Nanobody mutations against a fungal glutathione peroxidase

Target, a fungal glutathione peroxidase: MAAKQAAEKFISEHAIAIFSKSYCPYCARAKGVISSLKIDQSKVGVLELDENQDGSSIQGYLGEKTGQRTVPNIFISGKHLGGCDDLLKAQSSGELEKLVASL

Starting nanobody, numbered sequentially along the chain: DVQLVESGGGLVQPGGSLRLSCAASGRTFSIFGMGWFRQAPGKEREFIGAIIWKDGFTYYALSEKGRFTISRDNSKNTLYLQMNSLRPEDTAVYYCAAIDENGADGEEYDYWGQGTLVTVSS

Backbone model:
């Protein structure tokens, strides 16, 4: 219950929401890609699951919600984008630019 | 399949410097990334920083303030941690860890060394 509420609030409050772990190299790569975007960076939220007492419960909820239990777990405009590979594919194809064009 | 051995720990005075080494052996071609953690007595293990092995991309814990530098020597499959301006609160066992390219998606490090003790005291 608390995990679902926390996750959904985080997703709704940020144009780009990244669920992350601080030590994860794929998370670091994803954050780098997002930080390079020419958007208002205050609209980007990063939740470090390893630094949050509810982190494992939030990760479990995200697995139920999306089918993805891994980090980074990325949402744009409330819609599930996916992980690091999905972000890189979206970037290289030009789709990421389209997804963030209204931000 | 990968073995990690840390070295370089010891006693150092506050304000001093120390360089830790972590030699990797075994199936080293499968290493995706390597990093440093530390654990002080009675505390949880703390991430320091890591490097993605193939391209040298380095990242650090948000709490890290530039006193520590991670580097590598590809020819020796060795990771380094340069620690400067050491303080008593840096006293800990320092661990080297590695992620296999086919391992967990960055959720956990697959291989761990036994650690090397660093004591910062006058």

All structures and binding outcomes here are computed predictions, not laboratory measurements.

Weaker or stronger: the binder with Tyr59Ile in CDR2 and Tyr109Leu in CDR3?

Prediction: Weaker than the starting design, which stays. Each tyrosine rests against target Tyr23 and hydrogen-bonds to its backbone, and binder Tyr59 also covers target Cys24, Pro25 and Ala28. The mutant cannot be placed reliably on the target, plausibly because isoleucine and leucine offer neither a ring nor a hydroxyl.

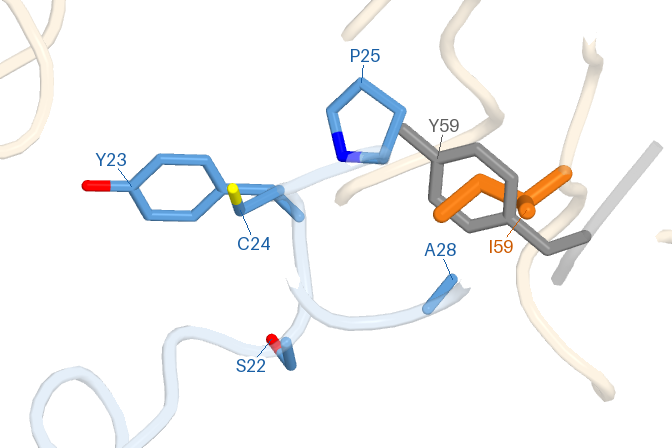
Tyr59Ile, with the old side chain gray, the new one orange, and target Ser22, Tyr23, Cys24, Pro25 and Ala28 blue. Here and below, any dashes link polar atoms that lie close in one sampled model; the discussion ignores those that don't recur across predictions.

Suppose someone swaps in Phe32Thr in CDR1 and Ile99Asn in CDR3. Is that an upgrade for binding?

Prediction: No, a downgrade, so the starting design stays. Both original side chains lie against target Pro25, and binder Phe32 also meets target Tyr26. No dependable binding arrangement emerges for the mutant. Small polar groups probably suit these target rings poorly, though either mutation could be responsible.

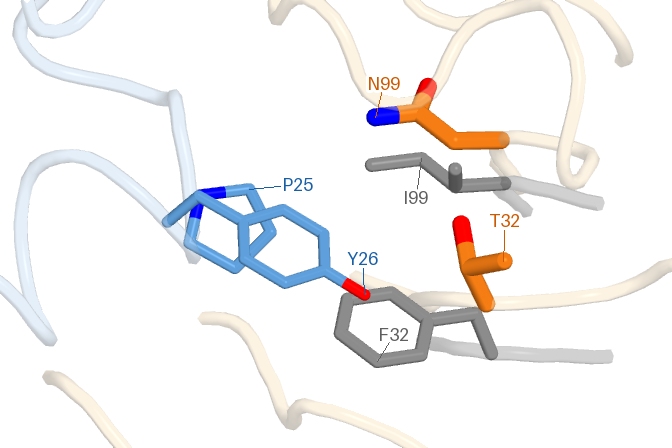
Phe32Thr and Ile99Asn beside target Pro25 and Tyr26.

Is Asp55Ser in CDR2, together with Asp105Ile in CDR3, deleterious to binding?

Prediction: No, it is roughly neutral, and neither mutation is kept. Serine gives up the salt bridge from binder Asp55 to target Arg29, while isoleucine only grazes target Thr70, where binder Asp105 rests. Elsewhere, binder Ile52 shifts from target Pro25 to Arg29 and binder Tyr109 picks up that proline, which may offset the losses.

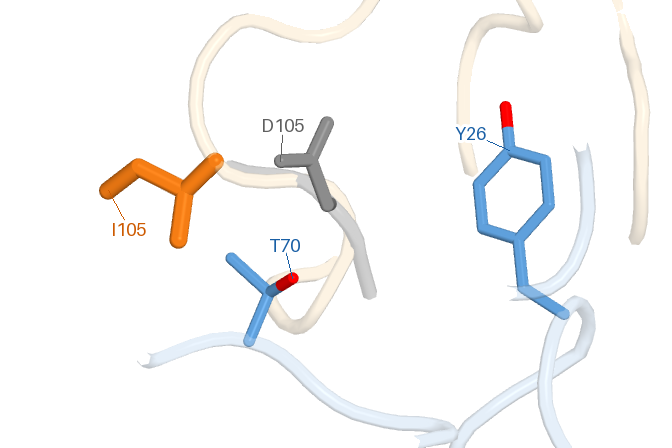
Asp105Ile with target Tyr26 and Thr70.

What do Phe32Tyr in CDR1 and Asp100Gln in CDR3 do to the strength of the complex?

Prediction: They strengthen it greatly, making this the best design so far. Binder Tyr32 covers target Pro25 and Tyr26 as phenylalanine does, and glutamine brushes Tyr26 where aspartate has no lasting contact. Binder Asn102 gains a backbone hydrogen bond to target Tyr26, and binder Ala104 meets target Asp85. However, binder Tyr59 leaves target Cys24, and binder Glu107 loses hydrogen bonds to target Tyr23 and Val71. These trades neither explain so large a gain nor single out one mutation.

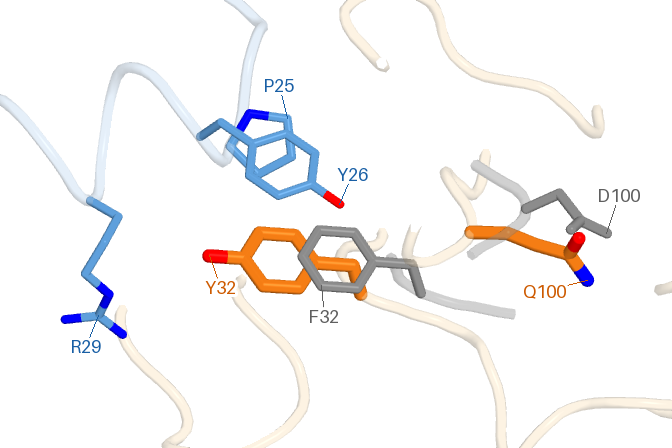
Phe32Tyr and Asp100Gln with target Pro25, Tyr26 and Arg29.

Is Tyr32Phe with Asp105Tyr something I'd regret ordering, binding-wise?

Prediction: Probably; binding falls below that of the best design so far. Phenylalanine keeps target Pro25 and Tyr26 and adds Arg29, while the new CDR3 tyrosine loses aspartate's contact with target Thr70. The cost could lie in that loss or in the missing hydroxyl at binder position 32.

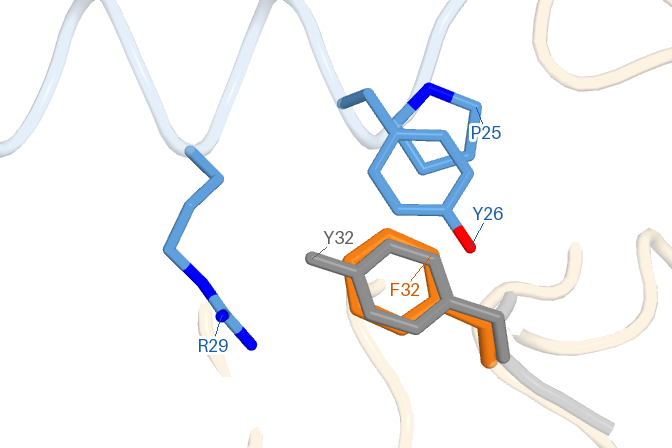
Tyr32Phe beside target Pro25, Tyr26 and Arg29.

Does Ile99Val in CDR3 do anything to binding at all?

Prediction: Yes, it strengthens it, and valine is carried forward. Both side chains sit against target Pro25. Binder Glu107 regains its hydrogen bond to the backbone of target Val71 but stops packing against Lys21, and binder Ala104 leaves target Asp85. Being a carbon smaller, valine may let the loop settle better while still covering the proline.

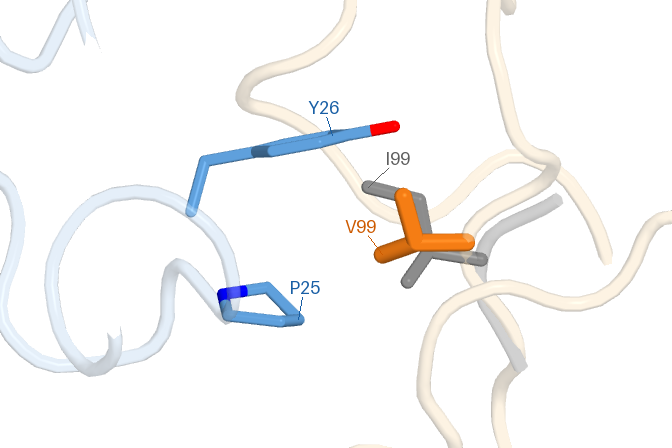
Ile99Val beside target Pro25 and Tyr26.

Weaker or stronger: the binder with Tyr32Trp and Tyr109Phe?

Prediction: Much weaker than the best design so far. In CDR1, the bulkier tryptophan keeps target Tyr26 but trades Pro25 for Arg29. In CDR3, phenylalanine still lies against target Tyr23 and Pro25 but has no hydroxyl to bond to the Tyr23 backbone. Both losses may contribute.

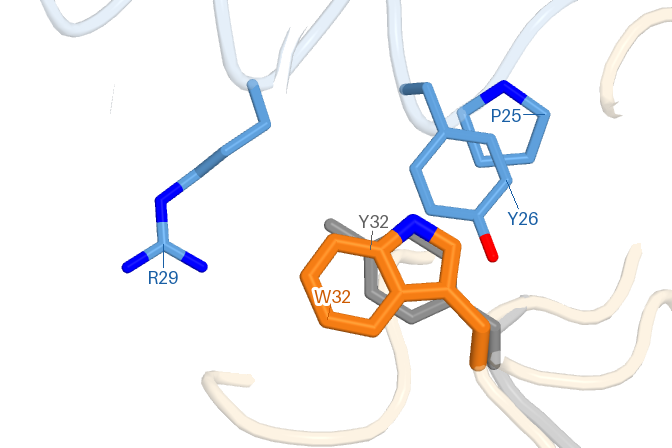
Tyr32Trp with target Pro25, Tyr26 and Arg29.

Suppose someone swaps in Tyr109Trp alone. Is that an upgrade?

Prediction: No, a downgrade, and tyrosine stays. Tryptophan preserves the packing against target Tyr23 and Pro25 but not the hydrogen bond to the Tyr23 backbone. The larger ring also seems to disturb its neighbors: binder Glu108 loses its salt bridge to target Lys21, and binder Glu107 exchanges its hold on target Val71 for a backbone hydrogen bond to Tyr23.

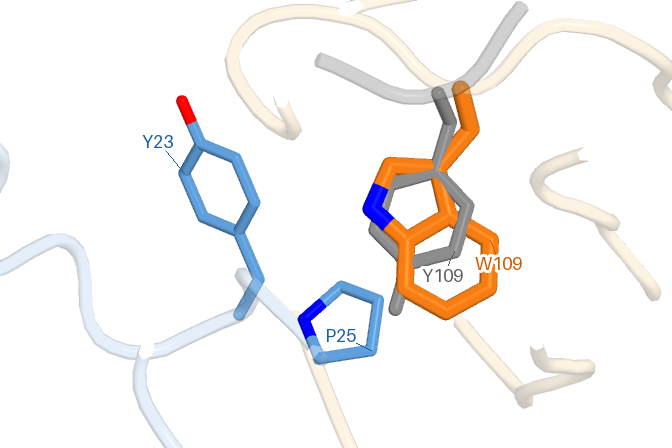
Tyr109Trp beside target Tyr23 and Pro25.

Is Gly33Arg in CDR1 deleterious to binding of the target?

Prediction: Yes, severely, so glycine stays. Binder Gly33 lies just within reach of target Pro25, and with arginine there the complex has no reliable modelled arrangement. A long, charged side chain probably lacks room, or the loop may need glycine's flexibility.

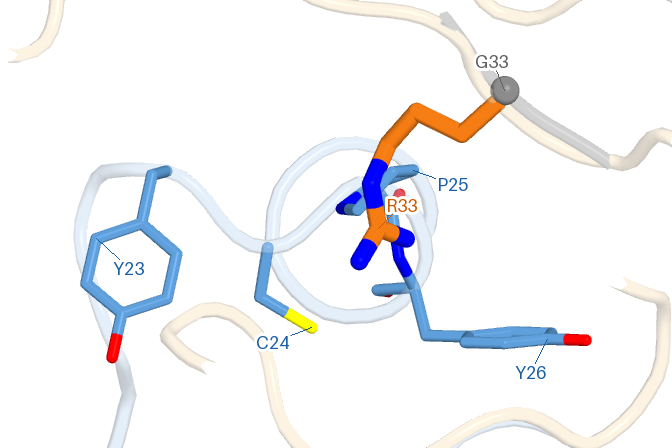
Gly33Arg laid onto the earlier design's pose, with target Tyr23, Cys24, Pro25 and Tyr26.

What do Gln100Asp and Glu107Asp, both in CDR3, do to the strength of the complex?

Prediction: They strengthen it, and both enter the best design so far. Binder position 100 only skims target Tyr26 with either residue. At binder position 107, aspartate retains the salt bridge to target Lys21 and the hydrogen bond to Gln59, but leaves Val71 and rests against Thr70. The shorter acid may reach the same polar partners with less flexibility to give up.

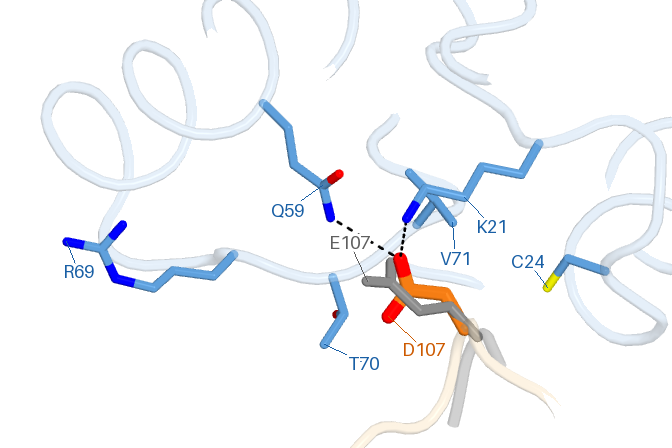
Glu107Asp among target Lys21, Gln59, Thr70 and Val71.

Is Tyr32Trp with Ile52Glu something I'd regret ordering?

Prediction: Probably; binding gets far worse, and neither mutation is kept. In the best design so far, Tyr32 covers target Pro25 and Tyr26, and Ile52 in CDR2 leans on target Arg29. Glutamate might seem a natural partner for arginine, yet the mutant has no trustworthy placement. Tryptophan's bulk, the loss of nonpolar packing or a new acid near binder Asp55 could each be the cause.

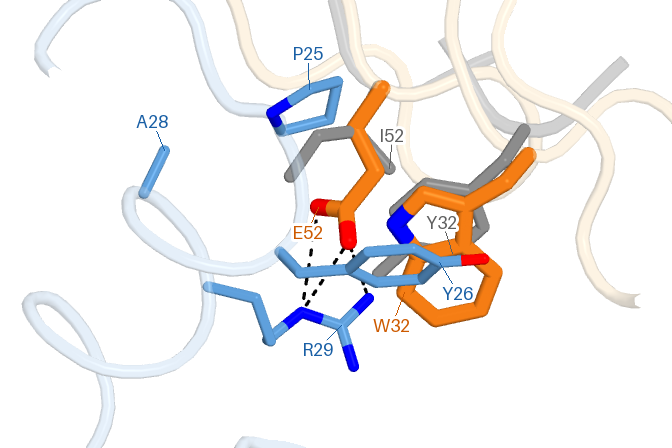
Tyr32Trp and Ile52Glu with target Pro25, Tyr26, Ala28 and Arg29.

Does Asp107Glu on its own do anything to binding?

Prediction: Yes, it weakens it, so aspartate stays. Glutamate keeps the salt bridge to target Lys21 and the hydrogen bond to Gln59, but lies against Lys21 and Val71 instead of Thr70. With charge unchanged, length is the likely difference, which supports a role for binder Asp107 in the earlier paired gain.

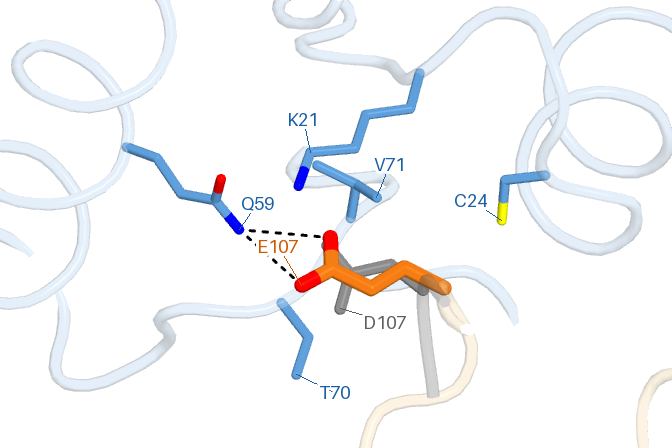
Asp107Glu among target Lys21, Gln59, Thr70 and Val71.

Weaker or stronger: the binder with both Asp107Glu and Tyr109Phe?

Prediction: Much weaker than the best design so far. Glutamate again moves its packing from target Thr70 to Lys21 and Val71, while phenylalanine keeps its ring contacts but forfeits the hydrogen bond to the target Tyr23 backbone. The drop exceeds that of Asp107Glu alone, suggesting that the costs accumulate.

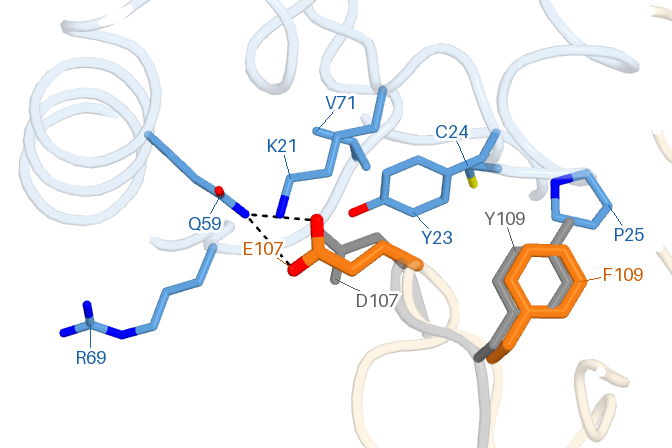
Asp107Glu and Tyr109Phe with target Lys21, Tyr23, Pro25, Gln59 and Val71.

Suppose someone swaps in only Tyr109Phe. Is that an upgrade for binding?

Prediction: No, a downgrade, and it is not kept. The ring still meets target Tyr23 and Pro25, but the hydrogen bond to the Tyr23 backbone disappears. Since only the hydroxyl is removed, this is the clearest sign that the bond matters, and it agrees with the Tyr109Trp result.

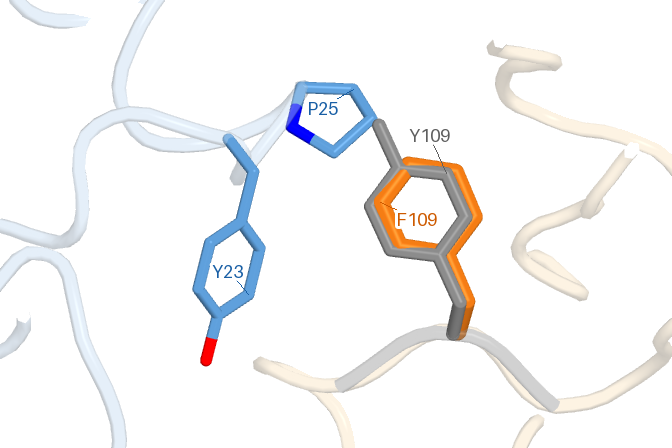
Tyr109Phe beside target Tyr23 and Pro25.

Is Ile52Met in CDR2 deleterious to binding?

Prediction: Yes, strongly, so isoleucine stays. Methionine keeps the contact with target Arg29 and adds Ala28, so the contacts do not explain the drop. Isoleucine's compact, branched shape may matter, since methionine and the glutamate tried earlier are both longer and more flexible.

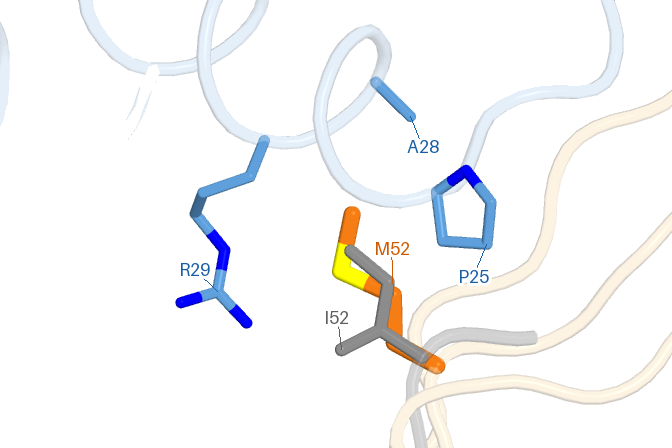
Ile52Met with target Pro25, Ala28 and Arg29.

What do Tyr32Phe and Asp107Glu together do to the strength of the complex?

Prediction: They weaken it, and neither is kept. Phenylalanine adds target Arg29 to the Pro25 and Tyr26 contacts, while binder Asp55 loses its salt bridge to that arginine. Glutamate keeps its polar partners but trades target Thr70 for Val71. Because Asp107Glu alone already lowers predicted binding, the share of Tyr32Phe is uncertain.

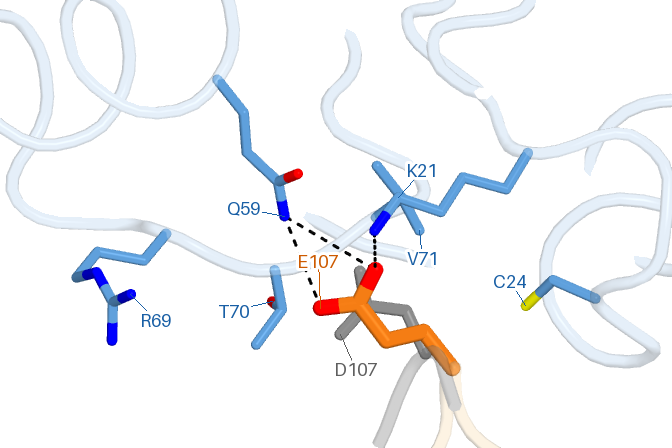
Asp107Glu with target Lys21, Gln59, Arg69, Thr70 and Val71.

The best design overall carries Phe32Tyr, Ile99Val and Glu107Asp, and is predicted to bind far better than the start, with a confidently modelled interface.

Its sequence: DVQLVESGGGLVQPGGSLRLSCAASGRTFSIYGMGWFRQAPGKEREFIGAIIWKDGFTYYALSEKGRFTISRDNSKNTLYLQMNSLRPEDTAVYYCAAVDENGADGDEYDYWGQGTLVTVSS

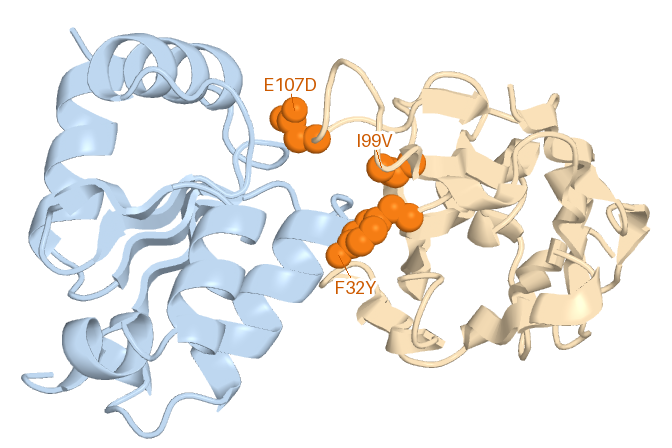
The whole final complex, with the target pale blue, the binder pale orange and the side chains that differ from the start as orange spheres.

The predictions favor a binder that surrounds target Tyr23, Pro25 and Tyr26 with rings and compact nonpolar groups. Binder Tyr59 and Tyr109 combine packing with hydrogen bonds to the target Tyr23 backbone, and the hydroxyl's value is shown directly at 109. Framework Phe37 and Phe47 of the binder also meet that tyrosine, though neither is varied. Over target Pro25, the favored binder residues are valine at 99 and tyrosine at 32, the latter tested only alongside other mutations.

Around this patch, the predictions favor acids facing the target's positive charges, especially the short binder Asp107, which joins Glu108 at target Lys21. Target Arg29 takes the branched binder Ile52, while its salt bridge with binder Asp55 appears less essential. Binder mutations to avoid for predicted binding are arginine at 33, methionine at 52, glutamate at 107, and phenylalanine or tryptophan at 109. Tryptophan at 32 is also suspect, since both mutants carrying it fare far worse.